# Side-chain replacements in a nanobody against a HIRAN domain-containing protein

A surface made mostly of hydrocarbon offers a binder few charges to pair with, so recognition must rely largely on shape and on whatever backbone groups lie exposed. The site considered here, on a HIRAN domain-containing protein from Azonexaceae, poses that problem. It combines nonpolar strand residues, an adjacent helix bearing a few charges, and the loop that follows the helix. The binder is a 118-residue nanobody.

Target sequence: MPELAFFILRCALAGSQYHALAEVGAEMAAGDRLELQREATNRHDPEAVAVLWRGQRIGYLPRTLNRPLAEALDEGIALHARITSLHLAATPWQRLELTVYAAL

Starting nanobody sequence: EVQLVESGGGLVQPGGSLRLSCTASGMSSLILQMGWYRQAPGNQRELAATIYVDGSITYADSVKGRFTISRDKNTVYLQMNSLKPEDTAVYYCHLNRITRRQELEDYWGQGTQVTVSS

In silico complex, binder last:
């Protein structure tokens, strides 16, 4: 059953070239659920939010928009994402688009 | 309790500038958009400018090129340049948020008067 959710934003997956997307991308499809994992201890970005598919990190939310989502996660707001589109042969920043939702 | 505190309105001559600010206090939650509506006497309240959580911005056609919206965390600013008499209105700060209870709520300021007249 679909869950009730509020649309928050749509964005491209960042950093996919450094994570599991190349290994698992063939198993993925638009509509697949993604988990958002706060990485407050990330040395390169203290506002980092990792994106996971079935427990495997496939990339991050873009730095240009991650701060309000990182803060929401730190406050305990339940967020998740879903794959909007997937183009594995594209340049890294165009390979996966996701949509972020707040659960009801 | 959530409060929106607006400032920066006033009386200005045509061609002048004003900078509005609005700070949301008493909230720790996800603000989805924050911006400004305006209402002239006898008119419906209309959007002037808003900025969304992803950084995208919408301006009313009547203010494009003259107004600039920006946001720093829980404060939104509206820089109004080249002001015209038709910009005379009460300007209301507005935002939507997702609460810790996972509810969508919207909030309005009490309004600040902007008067453009010679």
């Amino acid at each position: 059953m679909p869950e009730l959710a509020f649309f928050i934003l749509r964005c491209a997956l960042a950093g996919s070239q450094y994570h599991a997307l190349a290994e698992v991308g063939a198993e993925m499809a638009a509509g697949d659920r993604l988990e958002l994992q706060r990485e407050a201890t990330n040395r390169h970005d203290p506002e980092a939010v990792a994106v996971l598919w079935r427990g495997q990190r496939i990339g991050y939310l873009p730095r240009t928009l991650n701060r309000p989502l990182a803060e929401a996660l730190d406050e305990g707001i339940a967020l998740h994402a879903r794959i909007t589109s997937l183009h594995l042969a594209a340049t890294p920043w165009q390979r996966l688009e996701l949509t972020v939702y707040a659960a009801l | 309790e959530v409060q929106l505190v607006e400032s920066g309105g006033g009386l200005v001559q045509p061609g002048g500038s004003l900078r509005l600010s609005c700070t949301a206090s008493g909230m720790s939650s996800l603000i989805l958009q924050m911006g400004w509506y305006r209402q002239a006497p006898g008119n419906q309240r209309e959007l002037a400018a808003t900025i969304y959580v992803d950084g995208s911005i919408t301006y009313a056609d009547s203010v494009k090129g003259r107004f600039t919206i920006s946001r720093d965390k829980n404060t939104v600013y509206l820089q109004m340049n080249s002001l015209k008499p038709e910009d005379t209105a009460v300007y209301y700060c507005h935002l939507n948020r997702i609460t810790r209870r996972q509810e969508l709520e919207d909030y309005w300021g009490q309004g600040t008067q902007v008067t453009v007249s010679s």

All structures and binding outcomes here are computed predictions, and none comes from an experiment. Residues are numbered sequentially along each chain, without an antibody numbering scheme. Every replacement is in the nanobody, and each round is compared with the parent, the best design up to that point.

In the starting model, binder Leu30 in CDR1 lies between the target's strand and helix. CDR2 meets target Leu9 and Pro68, while CDR3 reaches target Phe6, Ala78 and the C-terminal residues. Framework Lys73 forms a salt bridge with target Glu71.

## 1. Positions 32, 99 and 102

With glutamate in place of Leu32, asparagine in place of Thr99 and glutamate in place of Gln102, the design ranks far lower. No reliable complex is predicted. In the parent, binder Leu32 rests on target Ile8, Thr99 grazes target Ile77, and Gln102 hydrogen-bonds to the backbone of target Ala78 and Ala103. Glutamate lacks glutamine's side-chain donor and is costly to bury, so either new charge could be responsible.

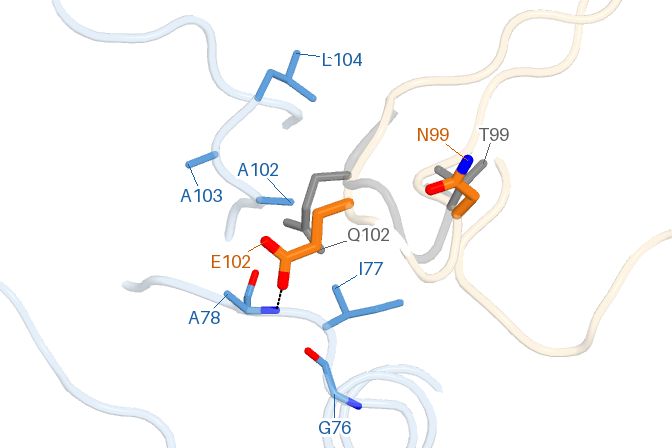
Glutamate in place of Gln102 and asparagine in place of Thr99 near target Ile77, Ala78 and Ala103, with old side chains gray, new ones orange and target residues blue. Throughout, dashed lines are the polar contacts of just the one model drawn; a bond that most other predictions lack is treated as absent in the text.

## 2. Positions 32, 53 and 104

Arginine in place of Leu32, phenylalanine in place of Val53 and serine in place of Leu104 weaken predicted binding. Binder Arg32 adds target Phe6 to its Ile8 contact, Phe53 spreads from target Pro68 onto Ile8, Leu9 and Leu69, and Ser104 still meets target Phe6. However, binder Leu30 loses target Pro68 and Leu69, and Ser28 leaves target Glu75. The new ring may be crowding CDR1 off the helix.

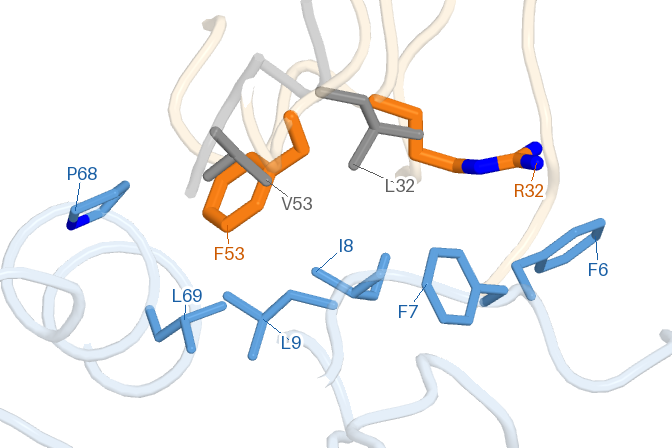
Phenylalanine in place of Val53 and arginine in place of Leu32, with target Phe6, Ile8, Pro68 and Leu69.

## 3. Positions 28 and 30

Proline in place of Ser28 and valine in place of Leu30 give a much lower rank, and the model cannot place the nanobody with confidence. The parent's Ser28 touches target Glu75, and its Leu30 spans target Ile8, Pro68, Leu69 and Ala72. Valine may be too short to bridge strand and helix, although proline could also distort the loop.

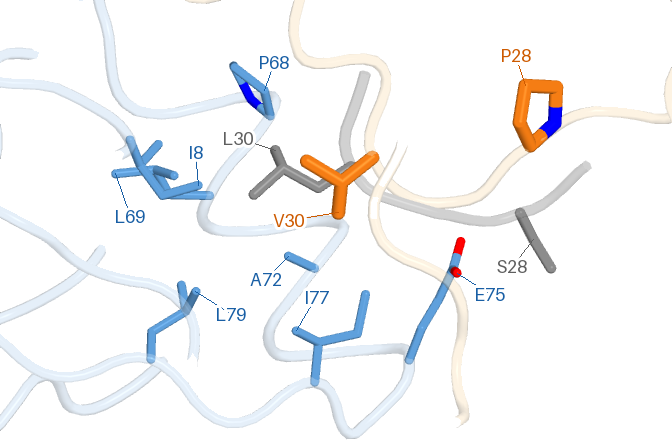
Valine in place of Leu30 and proline in place of Ser28, with target Ile8, Leu69, Ala72 and Glu75.

## 4. Positions 29 and 30

The variant with tyrosine in place of Ser29 and phenylalanine in place of Leu30 ranks lower. Binder Phe30 keeps leucine's partners and also reaches target Ile77. Tyr29 makes no lasting contact, so the backbone hydrogen bond to target Glu75 disappears, as does the packing of binder Ser28 there. The extra bulk may shift CDR1 along the helix.

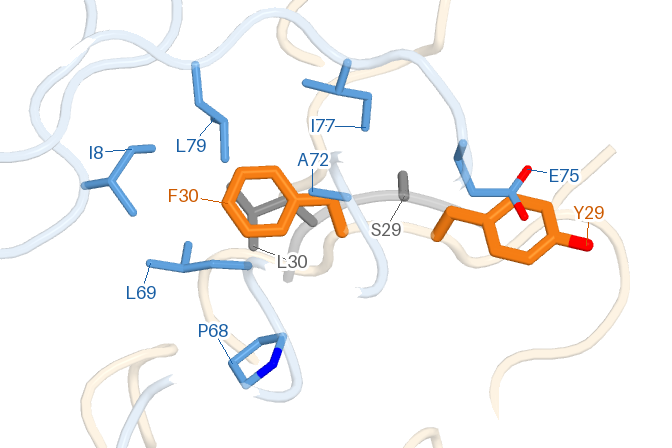
Phenylalanine in place of Leu30 and tyrosine in place of Ser29, with target Ile8, Ala72, Glu75 and Ile77.

## 5. Positions 30, 53 and 100

Predicted binding is far weaker with isoleucine in place of Leu30, tyrosine in place of Val53 and alanine in place of Arg100. The binding mode becomes uncertain. The parent's Arg100 only brushes target Glu75 and Ile77, whereas Leu30 and Val53 both pack against target Pro68. Branching nearer the backbone at 30, or a large ring at 53, could spoil that shared fit.

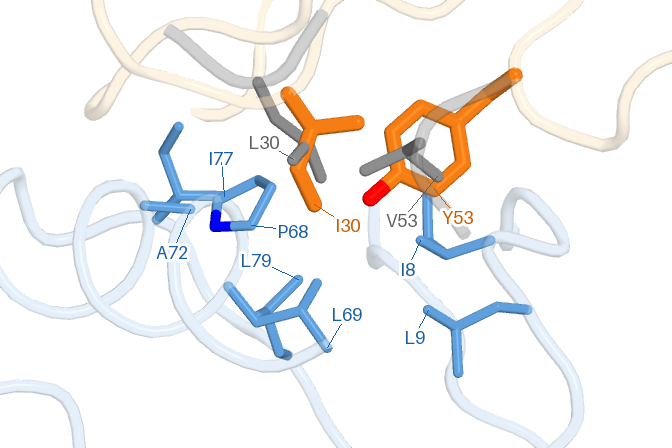
Isoleucine in place of Leu30 and tyrosine in place of Val53, with target Ile8, Leu9, Pro68 and Leu69.

## 6. Positions 98 and 102

Valine in place of Ile98 and lysine in place of Gln102 lower the rank sharply, leaving no dependable model of the complex. In the parent, Ile98 contacts target Phe6 and Ala102, while Gln102 lies against target Ala78, Ala103 and Leu104. Valine has less reach, and lysine cannot reproduce an amide's pairing of donor and acceptor. Either change might loosen CDR3.

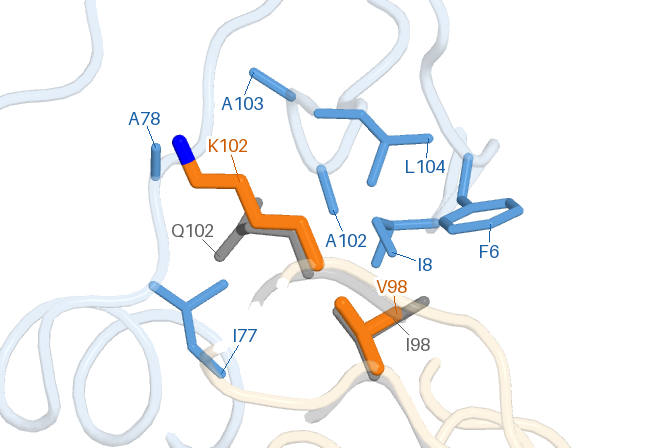
Lysine in place of Gln102 and valine in place of Ile98, with target Phe6, Ala78, Ala102 and Ala103.

## 7. Positions 29, 53 and 98

A design carrying histidine in place of Ser29, tryptophan in place of Val53 and valine in place of Ile98 ranks far below the parent. It has no well-defined docked position. The replacements alter residues that meet target Glu75, Pro68 and Phe6, respectively, and so involve every CDR. Tryptophan may be too large beside target Pro68, but its effect is not isolated.

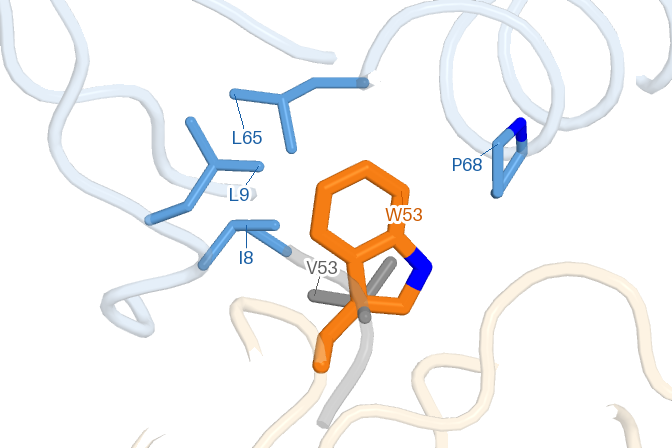
Tryptophan in place of Val53, with target Ile8, Leu9, Leu65 and Pro68.

## 8. Positions 54 and 99

Asparagine in place of Asp54 and serine in place of Thr99 leave predicted binding essentially unchanged. Binder Asn54 lies on target Leu9 as aspartate does, and Ser99 keeps the faint contact with target Ile77, though binder Ser28 slips from target Glu75. Neither the charge at 54 nor the methyl group at 99 appears essential. The starting design remains the parent.

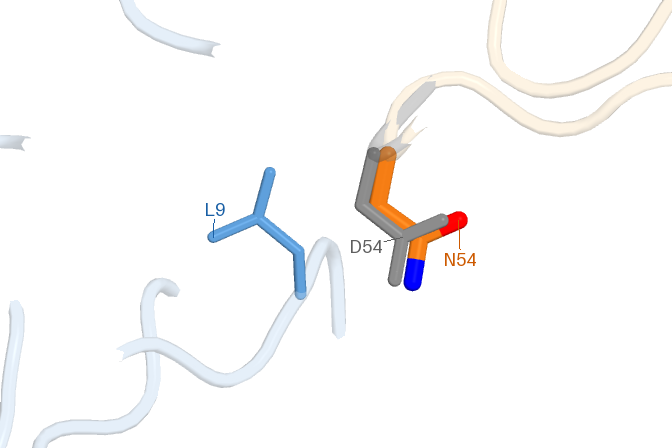
Asparagine in place of Asp54 beside target Leu9.

## 9. Positions 98 and 104

With valine in place of Ile98 and alanine in place of Leu104, predicted binding is weaker. Binder Val98 keeps target Ala102 but no longer reaches Phe6. Ala104 still touches that ring, and binder Val53 gains target Ile8. Both replacements remove hydrocarbon near target Phe6, which probably leaves it less well covered.

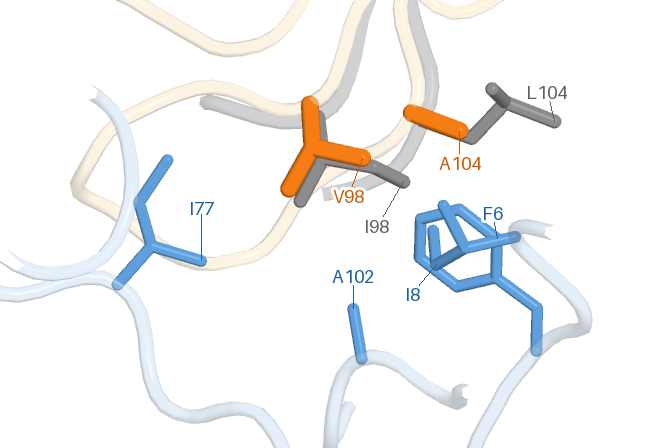
Valine in place of Ile98 and alanine in place of Leu104, with target Phe6, Ile8 and Ala102.

## 10. Positions 32, 53 and 96

With isoleucine in place of Leu32, isoleucine in place of Val53 and phenylalanine in place of Asn96, predicted binding is stronger. Binder Phe96 packs against target Phe6, where asparagine makes no stable contact. Ile32 adds target Phe6 to Ile8, and Ile53 adds target Ile8 to Pro68. Binder Tyr52 gains a hydrogen bond to the backbone of target Ile8, although Leu30 loses target Ile8 and Leu69.

Better nonpolar cover of the strand, together with a satisfied backbone group, plausibly explains the gain, but no single replacement can be credited. All three pass into the new parent.

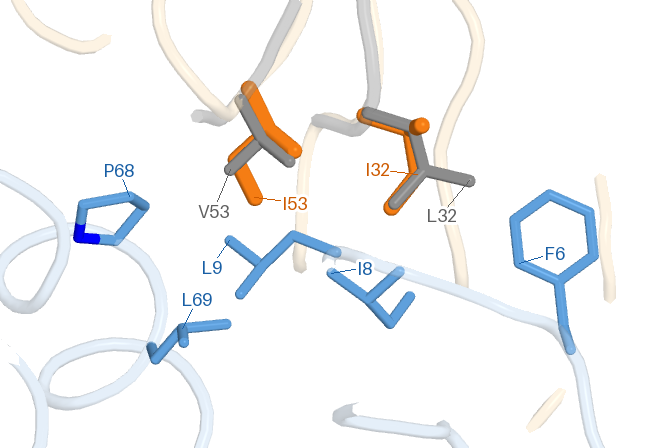
Isoleucine in place of both Val53 and Leu32, with target Phe6, Ile8 and Pro68.

## 11. Positions 32, 52 and 100

Leucine in place of Ile32, asparagine in place of Tyr52 and glycine in place of Arg100 produce a lower rank. Binder Leu32 keeps target Phe6 and Ile8, but Asn52 loses the hydrogen bond to the target's Ile8 backbone, probably because it is too short. Gly100 only skims target Ile77, and binder Gln102 stops packing against target Ala103.

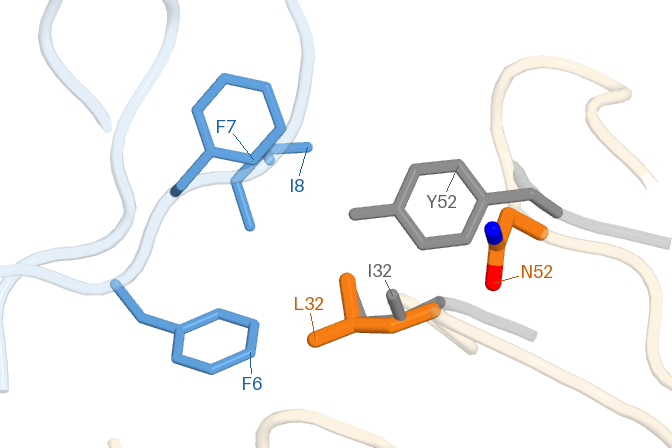
Leucine in place of Ile32 and asparagine in place of Tyr52, with target Phe6, Phe7 and Ile8.

## 12. Positions 98 and 106

Leucine in place of Ile98 and asparagine in place of Asp106 produce a higher rank. Binder Leu98 keeps target Ala102 and gives up Phe6, and position 106 has no persistent contact before or after. Binder Leu30 regains target Ile8 and Leu69, while Gln102 loses its packing against target Ala103. Leucine's shape may let the loops settle better, but the local contacts do not explain the gain, and removing a charge could also matter. Both replacements are carried forward.

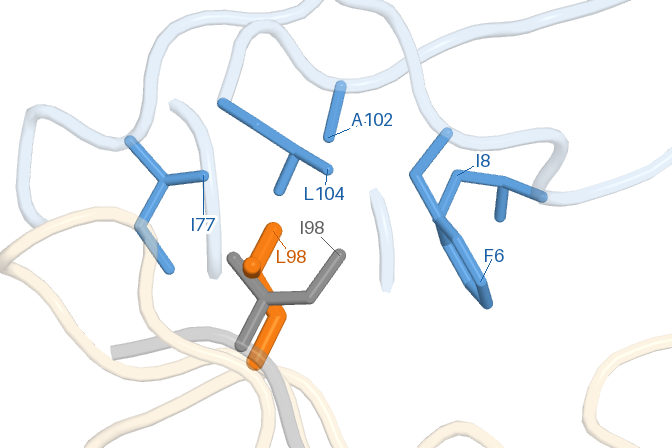
Leucine in place of Ile98, with target Phe6, Ile77 and Ala102.

## 13. Positions 28, 96 and 104

Predicted binding falls steeply with leucine in place of Ser28, methionine in place of Phe96 and tryptophan in place of Leu104. Binder Met96 loses target Phe6, and Trp104 hardly meets it, whereas leucine lies against both target Phe6 and target Leu104. Leu28 has no lasting partner. Hydrogen bonds from binder Ser29 to target Glu75 and from Gln102 to target Ala78 vanish, as does the contact of Leu98 with target Ala102. Disrupting the cluster around target Phe6 may unseat CDR3.

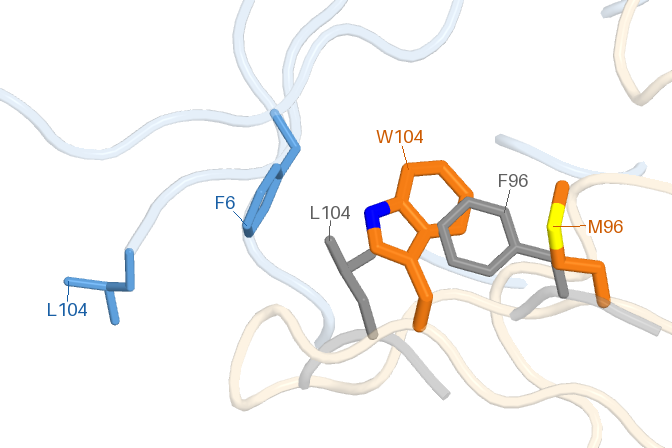
Tryptophan in place of binder Leu104 and methionine in place of Phe96, with target Phe6 and Leu104.

## 14. Positions 52 and 98

The combination of histidine in place of Tyr52 and phenylalanine in place of Leu98 ranks lower. Binder Phe98 extends beyond target Ala102 to Phe6, Ile77, Ala103 and Leu104. Yet His52 loses the backbone hydrogen bond and only grazes target Ile8. Binder Leu30 and Ile53 also leave target Ile8, and Leu30 leaves target Leu69. Broader contact in CDR3 apparently fails to offset these losses.

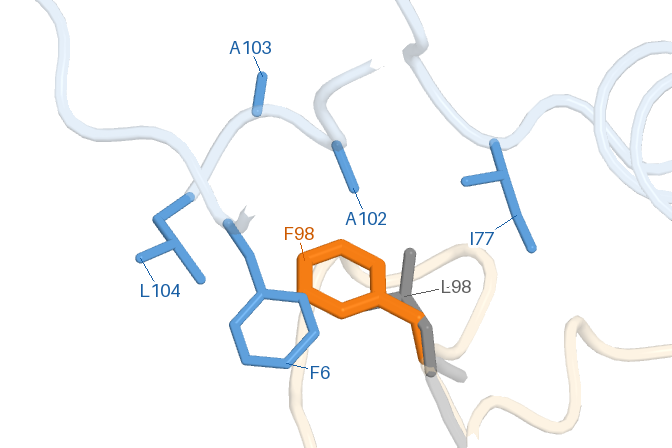
Phenylalanine in place of Leu98, with target Phe6, Ile77, Ala102, Ala103 and Leu104.

## 15. Positions 29, 30 and 52

Tryptophan in place of Ser29, phenylalanine in place of Leu30 and phenylalanine in place of Tyr52 make predicted binding much weaker. Binder Trp29 leans on target Glu75 without the backbone hydrogen bond. Phe30 gains target Ile77 and Leu79 but loses Pro68, and Leu98 leaves target Ala102. Phe52 has no steady hold on target Ile8, which suggests that tyrosine's hydroxyl matters, although the enlarged CDR1 could also displace the ring.

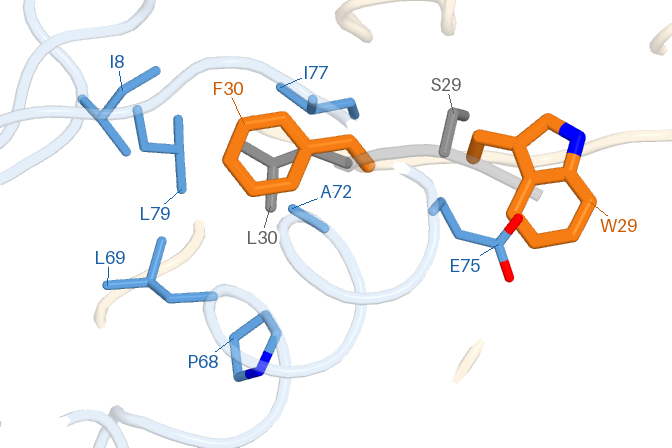
Phenylalanine in place of Leu30 and tryptophan in place of Ser29, with target Pro68, Glu75, Ile77 and Leu79.

## 16. Positions 28 and 53

Threonine in place of Ser28 and valine in place of Ile53 make predicted binding stronger. Binder Thr28 lacks serine's marginal contact with target Glu75, and Ser29 loses its backbone hydrogen bond there. Val53, the starting residue, keeps target Pro68 and releases Ile8. These losses do not account for the improvement, though a smaller side chain might ease crowding beside binder Tyr52. The design with both replacements becomes the parent.

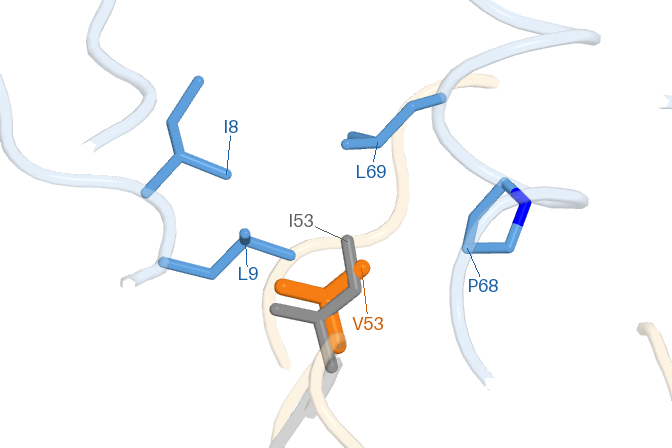
Valine in place of Ile53, with target Ile8, Leu9, Pro68 and Leu69.

## 17. Positions 30 and 100

With serine in place of Leu30 and isoleucine in place of Arg100, the rank drops far below the parent's. The prediction settles on no credible binding mode. The parent's Arg100 only skirts target Glu75, Gly76 and Ile77. The likelier cause is at position 30, where a small polar group cannot fill the nonpolar space among target Ile8, Pro68, Leu69 and Ala72.

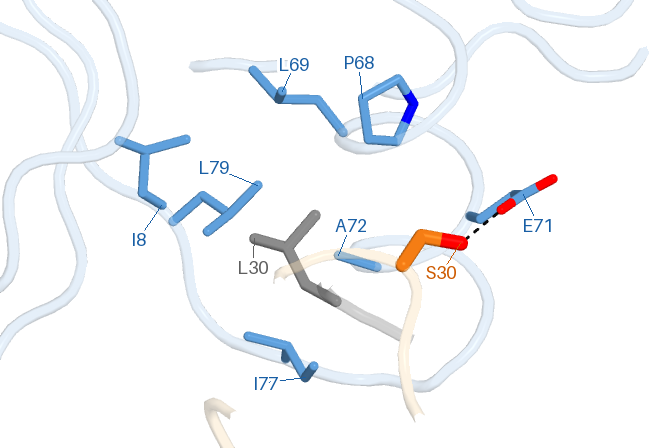
Serine in place of Leu30, with target Ile8, Pro68, Leu69 and Ala72.

## 18. Positions 52, 53 and 54

Alanine in place of Tyr52, isoleucine in place of Val53 and serine in place of Asp54 greatly weaken predicted binding. The parent's Tyr52 packs against target Ile8 and hydrogen-bonds to the backbone of both Phe7 and Ile8, and alanine retains none of this. Binder Ile53 spreads onto target Ile8 and Leu9, while Ser54 hardly reaches Leu9. Binder Leu98 loses target Ala102, and Gln102 gains target Ile77. The missing tyrosine is probably the main cost.

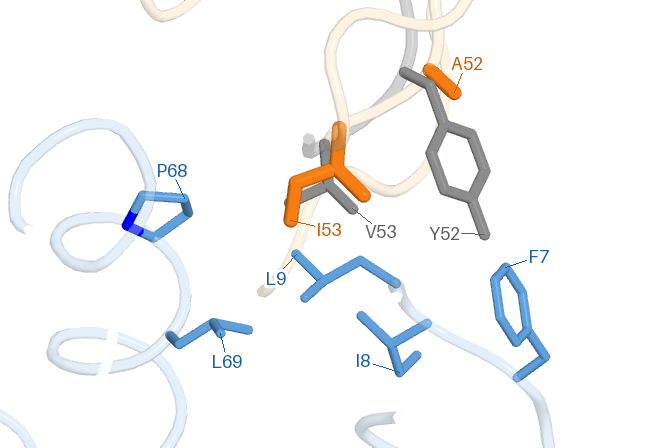
Isoleucine in place of Val53 and alanine in place of Tyr52, with target Phe7, Ile8, Leu9 and Pro68.

## 19. Positions 54 and 98

The design with glycine in place of Asp54 and arginine in place of Leu98 ranks much lower, and its placement on the target is unresolved. In the parent, Asp54 rests on target Leu9, and Leu98 sits against target Ile77 and Ala102. Glycine removes a packing side chain, while arginine would bring a charge into nonpolar surroundings. Either could contribute.

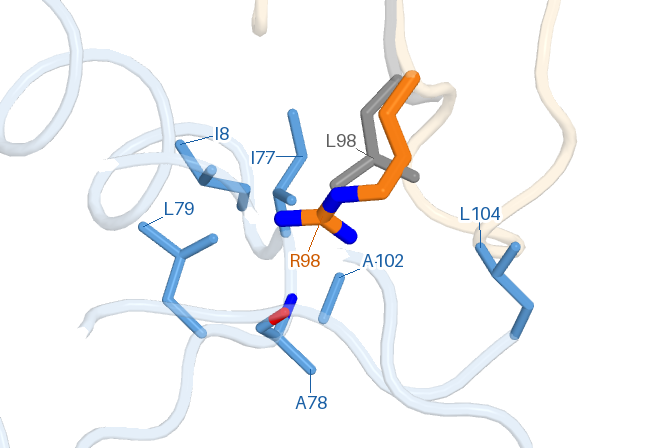
Arginine in place of Leu98, laid onto the parent's pose, with target Ile8, Ile77, Leu79 and Ala102.

## The final design and what the target favors

The design from round 16 is the best overall. Its predicted binding is far stronger than that of the starting nanobody, and its interface is modelled with confidence. It differs from the start by Thr28, Ile32, Phe96, Leu98 and Asn106.

Final nanobody sequence: EVQLVESGGGLVQPGGSLRLSCTASGMTSLIIQMGWYRQAPGNQRELAATIYVDGSITYADSVKGRFTISRDKNTVYLQMNSLKPEDTAVYYCHLFRLTRRQELENYWGQGTQVTVSS

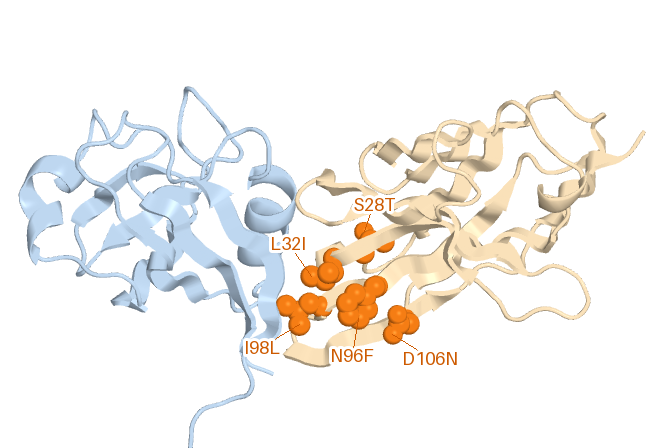
The whole final complex, with the target pale blue, the binder pale orange and side chains that differ from the start as orange spheres.

The predictions favor closely fitted nonpolar side chains, although replacements always come in groups and individual preferences remain inferences. Binder Leu30 bridges target Ile8 and the helix at Pro68, Leu69 and Ala72. Binder Ile32, Phe96 and Leu104 surround target Phe6, Leu98 meets target Ile77 and Ala102, and a compact Val53 suits target Pro68.

The favored polar contacts are to the target's backbone: binder Tyr52 with Phe7 and Ile8, and binder Gln102 with Ala78 and Ala103. Charge pairing appears secondary. Position 54 accepts aspartate or asparagine against target Leu9, and binder Lys73, initially paired with target Glu71, ends up against the like-charged target Arg67.

The predictions disfavor charges at binder positions 32, 98 and 102, aromatic rings at 29, 30 and 53, shortened side chains at 30, 98 and 104, and any tested substitute for Tyr52. A larger side chain that touches more of the target is not favored when its neighbors lose their packing or backbone hydrogen bonds.